Designing a minibinder against RuvC

A methionine, flanked on its helix by a phenylalanine and close to an arginine and an isoleucine, marks the site studied here on RuvC, the bacterial enzyme that cuts Holliday junctions. The binder has 88 residues. Every structure and binding effect described here is computed, and none is measured.

Target sequence: MRVLGIDPGTGRVGWSIVSKEKGVESLVECGCFETPKNSPLPSRLKLIYDFLTKLIKEHEPDEFAAENLFFSTNAKTAFDVGAARGVILLAAENAGLPIFQYTPLQVKSSLTGYGAADKKQVQFMITRILHLKVTPKPDDAADAVAIALTHLFTQKHPIKIRN

Starting binder: QSKPLKDMSPEELERLREYKKFLNSDEQKGLSQDELTALVHFLVRRMSERLGDAEFSYEGIDFFKLSRKELIEVFNIYFNEVERRAKQ

The two are predicted to dock like this:
Amino acid sequence: MRVLGIDPGTGRVGWSIVSKEKGVESLVECGCFETPKNSPLPSRLKLIYDFLTKLIKEHEPDEFAAENLFFSTNAKTAFDVGAARGVILLAAENAGLPIFQYTPLQVKSSLTGYGAADKKQVQFMITRILHLKVTPKPDDAADAVAIALTHLFTQKHPIKIRN
Amino acid sequence: QSKPLKDMSPEELERLREYKKFLNSDEQKGLSQDELTALVHFLVRRMSERLGDAEFSYEGIDFFKLSRKELIEVFNIYFNEVERRAKQ
């Protein structure tokens, strides 16, 4: 099984392709897609959509996993990230992918055993699980890998992934 | 009599053997307490799922209260049962 993991954002979108074959998880590819900082939001959103569509066609993942948003009290930051997340989910829906979402707490708990884990502890675990020599970079790519692994470790899939 | 292993491939078993070598060597001393705890918790969870019976449930273990020595002992208990069933 091959999972597309996404760490959403307007300027930076972490992405990963992680496979599980014969009970073994492997990293196929990961990275960070960046949009131009001086571009208007609608143009950046279109770039994100087009990138995700191309990525899905290239890798043919079976399922899609993204981080579920918890909005801060900063309404502007929450709005921009929400817009990017909406475009990312639309790309996955248009490709016919089953969509799964995980909170940061779920990701940390799944990989480290506790929800208060820091970023380095999560990165340590993805490196050990995937038998990597170095932590994926940038941090956005590593976060996307963590999301994909969290999905692969979940034994029960939500029946309604939009809730 | 114990159940066969659930859905464990030879490749997964060999990966667990690599972890056993690492954890029972001096190399694990390079891990922080939190790193060792997280790794052992993950490995014991995976072995518990493959063993599948109530005797090997990991839910009663508070991994974050265990010493380094105790963490390695818990891993070895689960791993030895995995190895035993793999030879059936």
């Amino acid at each position: 099984m091959r999972v597309l993991g996404i760490d959403p954002g307007t300027g930076r979108v972490g992405w990963s392709i992680v496979s599980k074959e014969k009970g073994v998880e492997s990293l196929v590819e990961c990275g960070c897609f960046e949009t131009p900082k001086n571009s208007p939001l609608p143009s950046r959103l279109k770039l994100i959509y087009d990138f995700l569509t191309k990525l899905i066609k290239e890798h043919e993942p079976d399922e899609f996993a993204a981080e579920n948003l918890f909005f801060s009290t900063n309404a502007k930051t929450a709005f921009d990230v929400g817009a990017a997340r909406g475009v990312i989910l639309l790309a996955a829906e248009n490709a016919g992918l089953p969509i799964f979402q995980y909170t940061p707490l779920q990701v940390k708990s799944s990989l480290t055993g506790y929800g208060a884990a820091d970023k380095k502890q999560v990165q340590f675990m993805i490196t050990r699980i995937l038998h990597l020599k170095v932590t994926p970079k940038p941090d956005d790519a590593a976060d996307a890998v963590a999301i994909a692994l969290t999905h692969l470790f979940t034994q029960k899939h939500p029946i309604k992934i939009r809730n | 009599q114990s159940k066969p292993l659930k859905d464990m491939s030879p490749e997964e078993l060999e990966r667990l053997r690599e972890y056993k070598k690492f954890l029972n060597s001096d190399e694990q001393k390079g891990l922080s307490q939190d790193e060792l705890t997280a790794l052992v918790h993950f490995l014991v969870r995976r072995m518990s799922e493959r063993l599948g019976d109530a005797e090997f449930s990991y839910e009663g273990i508070d991994f974050f209260k265990l010493s380094r020595k105790e963490l390695i002992e818990v891993f070895n208990i689960y791993f030895n049962e995995v190895e035993r069933r793999a030879k059936q």

That methionine is the target's M125. The binder lays its third helix across it, while its first helix reaches the target's R128, H131 and the stretch from K22 to E25. Each variant is made from the reference, the best design so far, and compared with it. Substitutions always refer to the binder.

What does F42L/R46N do to the starting design? The variant ranks lower. In the third helix, F42 rests against the target's M125, I129 and F153, while R46 forms a salt bridge with E25 and a hydrogen bond to the backbone of G23. Leucine offers less hydrophobic surface, and asparagine is short and uncharged. Either could matter, but the variant cannot be placed reliably on the target, so its contacts are unknown.

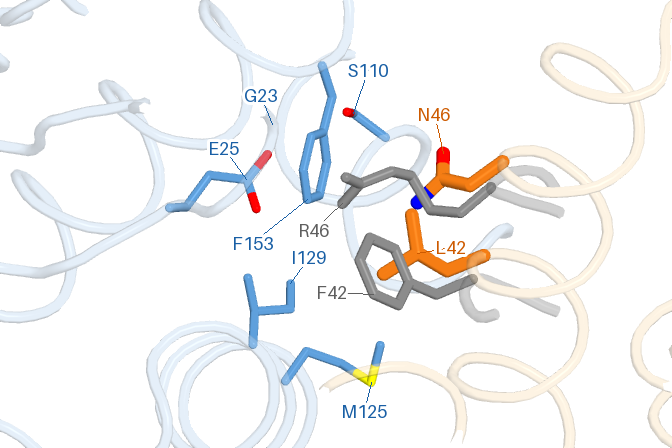
F42L and R46N near the target's G23, E25, M125, I129 and F153, with old side chains gray, new ones orange and target residues blue. Only one of the repeated predictions is pictured each time, with dashes for its possible hydrogen bonds; some don't hold up in repeat predictions, and the text doesn't count them.

How does Y19N/R46W fare? Computed binding goes down. Y19, in the first helix, donates a hydrogen bond to the backbone of the target's R128, which asparagine may be too short to reach. Tryptophan cannot replace the charge pairing of R46 with E25. These are inferences, since the binding position is again uncertain.

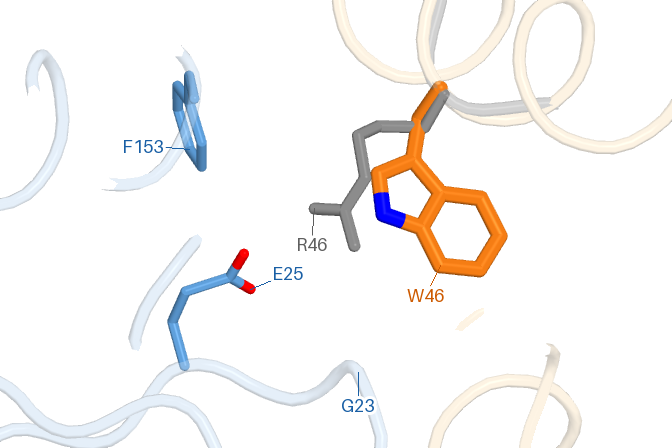
R46W, laid onto the earlier design's pose, with the target's G23, E25 and F153.

What follows from E11H/F22W/L39M/R46E? This variant ranks lower, with no dependable model of the complex. It removes the binder's E11 salt bridge to the target's K22, enlarges the ring beside R128, alters a marginal contact at 39 and puts a negative charge where arginine faced E25. Loss of R46 is common to all the variants so far, which suggests it matters, though it never changes alone.

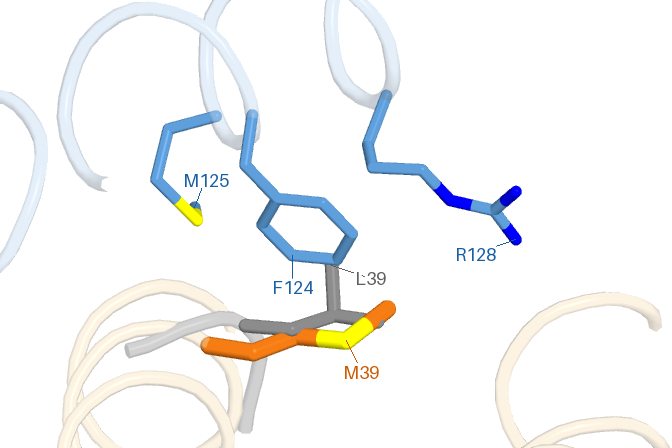
L39M beside the target's F124, M125 and R128.

Where does R15Q/F22Y/R45S/F64H rank? It falls lower than the reference, and its placement is unresolved. The binder's R15 hydrogen-bonds to the target's H131 and the backbones of E25 and I129, and R45 to the backbones of S110 and F153. Shorter, neutral side chains may miss these partners. The rings at 22 and 64 also change, so the cause remains open.

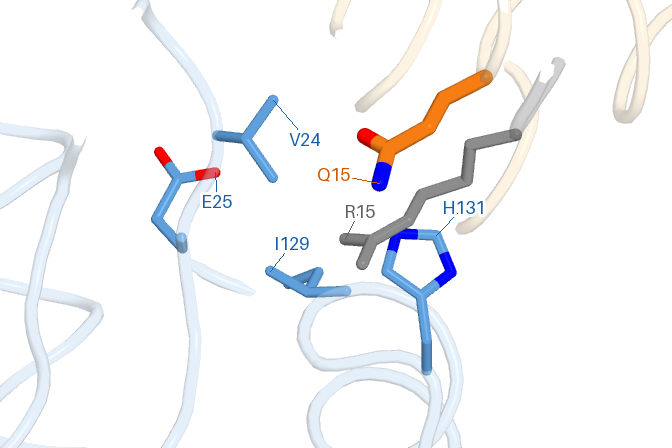
R15Q with the target's V24, E25, I129 and H131.

What happens with S9E/F64H? Computed binding is essentially unchanged. Both positions lie in binder loops. E9 still touches the target's K22 but loses serine's hydrogen bond to its backbone, and H64 keeps contact with Y114 but not G113. Histidine seems tolerated here, which points to the other substitutions as the previous variant's likely problem.

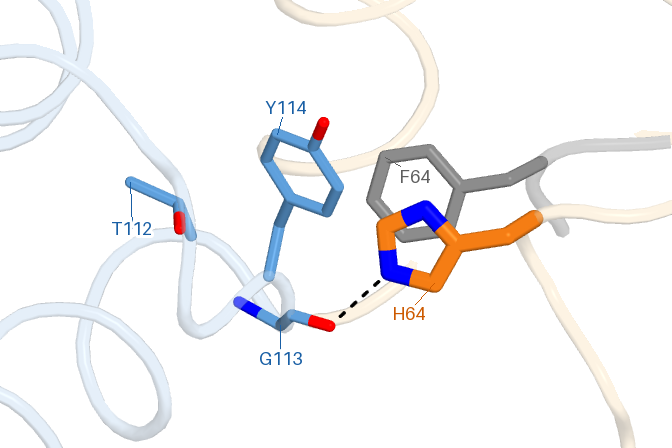
F64H near the target's T112, G113 and Y114.

How does Q1N/A38M compare? It ranks far higher and becomes the reference. Alanine at 38, in the third helix, reaches the target's T112 and M125. Methionine extends that contact to Y114, Q121 and F124, and the neighbouring binder residue L39 now leans against R128. Position 1 has no lasting target contact in either form, so the likeliest explanation is that a long, flexible, hydrophobic side chain fills space that alanine leaves empty.

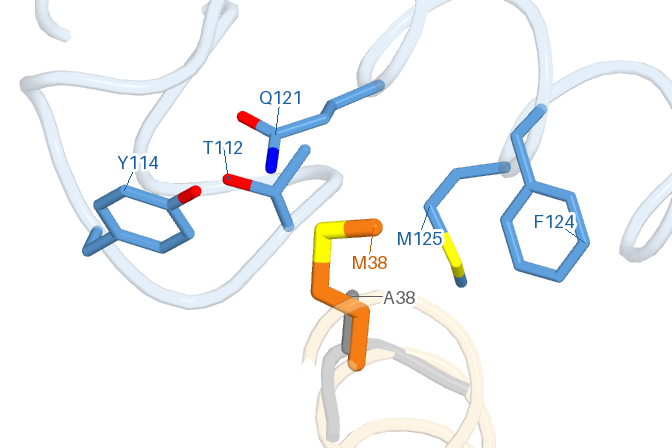
A38M among the target's T112, Y114, Q121, F124 and M125.

What is the effect of E12Q/L39Q? Computed binding drops. In the first helix, E12 only grazes the target's K22, G23 and V24, whereas Q12 settles against V24. Q39 keeps leucine's contact with R128 and adds F124. Closer contact need not help: a polar amide may be poorly suited to this largely hydrophobic patch, or the lost charge at 12 may count.

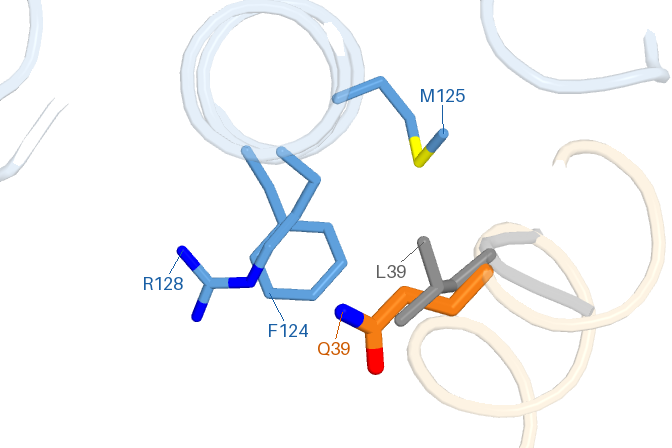
L39Q beside the target's F124, M125 and R128.

Does E11D/H41I shift the ranking? It stays about level. The binder's E11 has no persistent contact in this reference, and D11 just brushes the target's V24. In the third helix, I41 sits against G113, which histidine hardly reaches, while L39 loses contact with R128. These may be minor changes, or they may offset each other.

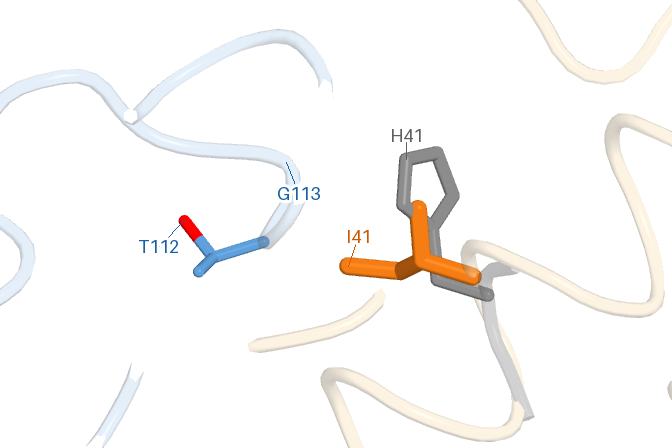
H41I next to the target's T112 and G113.

What comes of E12D/E35I? The variant ranks far lower. D12 retains only a faint contact with the target's V24. In the third helix, E35 lies against F124, and I35 touches both F124 and Q121. The contacts do not explain so large a fall. A branched hydrophobic residue may fit badly beside polar Q121, but shortening residue 12 could also contribute.

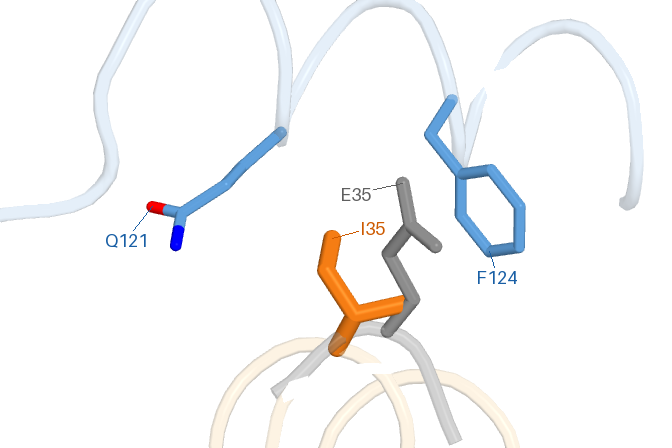
E35I with the target's Q121 and F124.

How does computed binding respond to E11F/G52S? It hardly moves. Phenylalanine at 11 gains a hydrophobic contact with the target's V24, and loop position 52 makes no consistent contact before or after. Position 11 appears to be an edge site that accepts quite different side chains.

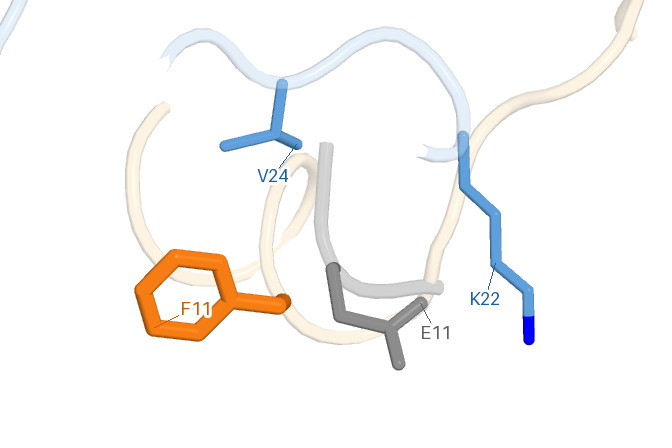
E11F near the target's K22 and V24.

And S9N/E35K? The rank is much the same. N9, like serine, only skims the target's K22 and V24. K35 lies against F124 as glutamate does, and the binder's D34 gains a hydrogen bond to Q121. Since reversing the charge is tolerated, position 35 may chiefly need a flexible chain that can line the ring and leave its polar tip in water.

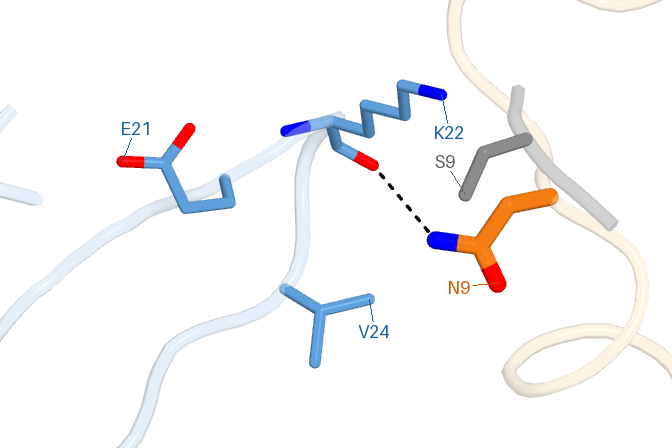
S9N beside the target's E21, K22 and V24.

What does D7G/D34N bring? Computed binding holds roughly steady. Loop position 7 stays clear of the target, and at 34, in the third helix, both aspartate and asparagine lightly touch the target's Y114 and Q121. The charge there seems dispensable. So does the contact between the binder's L39 and R128, which disappears again.

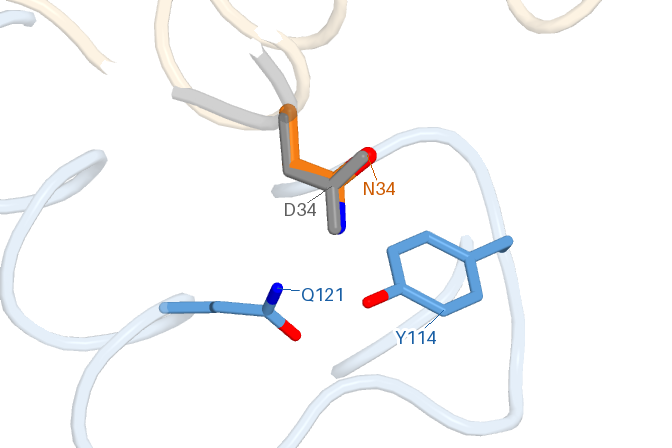
D34N near the target's Y114 and Q121.

Where does Y19F/L66M land? It ranks higher, and both substitutions pass into the reference. Without the hydroxyl, F19 loses the hydrogen bond to the target's R128 backbone and only brushes that residue. The binder also loses the R15 hydrogen bond to H131 and the L39 contact with R128, while loop position 66 remains off the interface. The contacts do not account for the gain, but the tyrosine's hydrogen bond appears unnecessary.

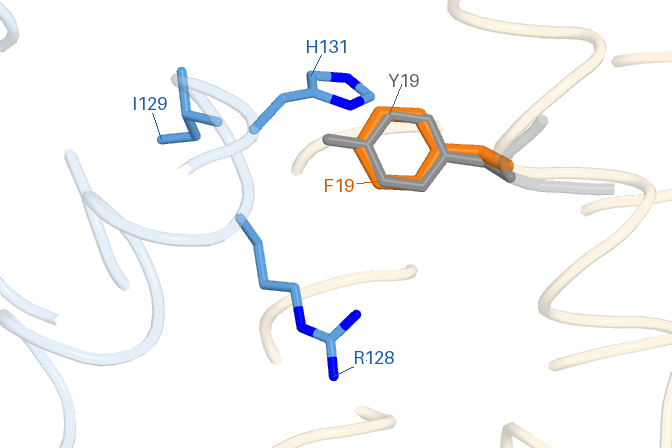
Y19F with the target's R128, I129 and H131.

How does D34I/M38Q perform? Computed binding goes down sharply. I34 comes closer to the target's Q121, while Q38 keeps T112 and M125 but loses Q121. Glutamine is nearly as long as methionine but must give up water to bury its amide. Together with the alanine comparison, this suggests that position 38 needs both reach and hydrophobicity, although isoleucine at 34 may share the blame.

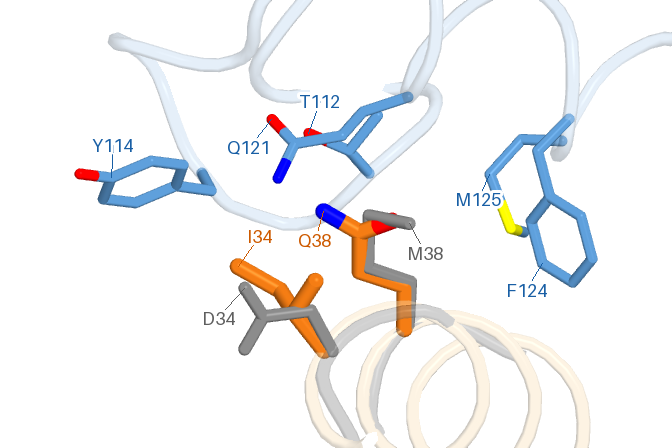
M38Q and D34I among the target's T112, Y114, Q121, F124 and M125.

What results from D7P/Q28A/F64W/K87A? Computed binding goes up, making this variant the reference. Only position 64 has a steady target contact, and tryptophan keeps Y114 while giving up G113. Elsewhere, the binder's F19 now rests against the target's R128, E27 forms a salt bridge with that arginine, and R50 is no longer close to the like-charged K20. The larger ring or a subtle repositioning could be responsible, and no single substitution can be credited.

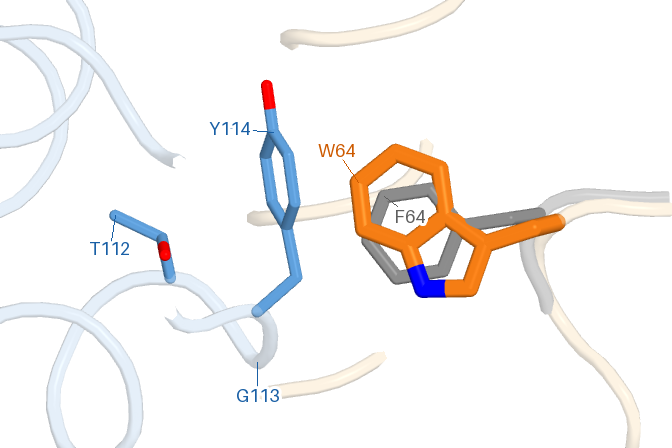
F64W near the target's T112, G113 and Y114.

What about S9T/F22L? The variant ranks about level, so the reference stands. Threonine preserves serine's hydroxyl and its hydrogen bond to the target's K22 backbone. In the first helix, L22 makes less contact with R128 than phenylalanine does, while the binder's H41 moves against G113. A ring at 22 does not appear essential.

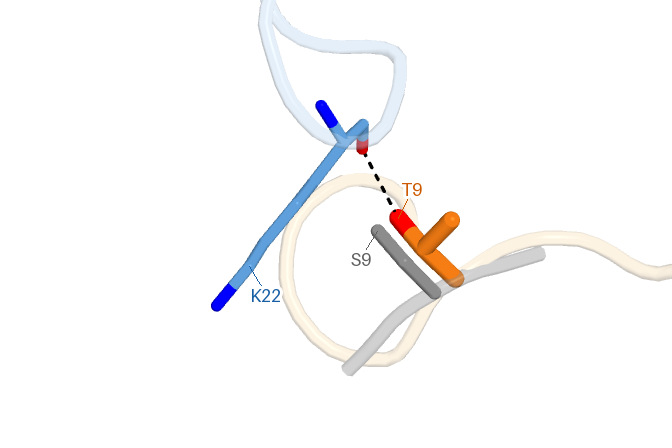
S9T beside the target's K22.

The best design overall carries Q1N/D7P/Y19F/Q28A/A38M/F64W/L66M/K87A. It ranks far higher than the start, and its interface is predicted with confidence.

Final binder: NSKPLKPMSPEELERLREFKKFLNSDEAKGLSQDELTMLVHFLVRRMSERLGDAEFSYEGIDFWKMSRKELIEVFNIYFNEVERRAAQ

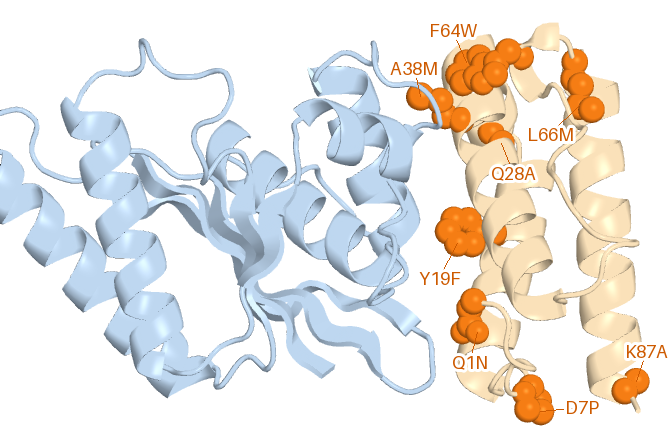
The whole final complex, with the target pale blue, the binder pale orange and side chains that differ from the start as orange spheres.

The predictions favor a hydrophobic centre on the binder's third helix. The best-supported feature is methionine at 38, reaching the target's T112, Q121 and M125, with F42 alongside covering M125, I129 and F153. Around this centre they favor keeping arginines: R46 to pair with the target's E25, and R15 and R45 to bond with its backbone. The evidence for F42 and these arginines comes only from combined substitutions.

At the rim, the preferred design has an aromatic residue at 64 against the target's Y114, a long charged chain of either sign at 35 against F124, and F19 and E27 meeting R128. Binder positions 9 and 11 are permissive. The predictions argue against a small or polar residue at 38 and, more tentatively, against replacing E12, placing glutamine at 39 or putting isoleucine at 34 or 35, where added contact comes with lower computed binding.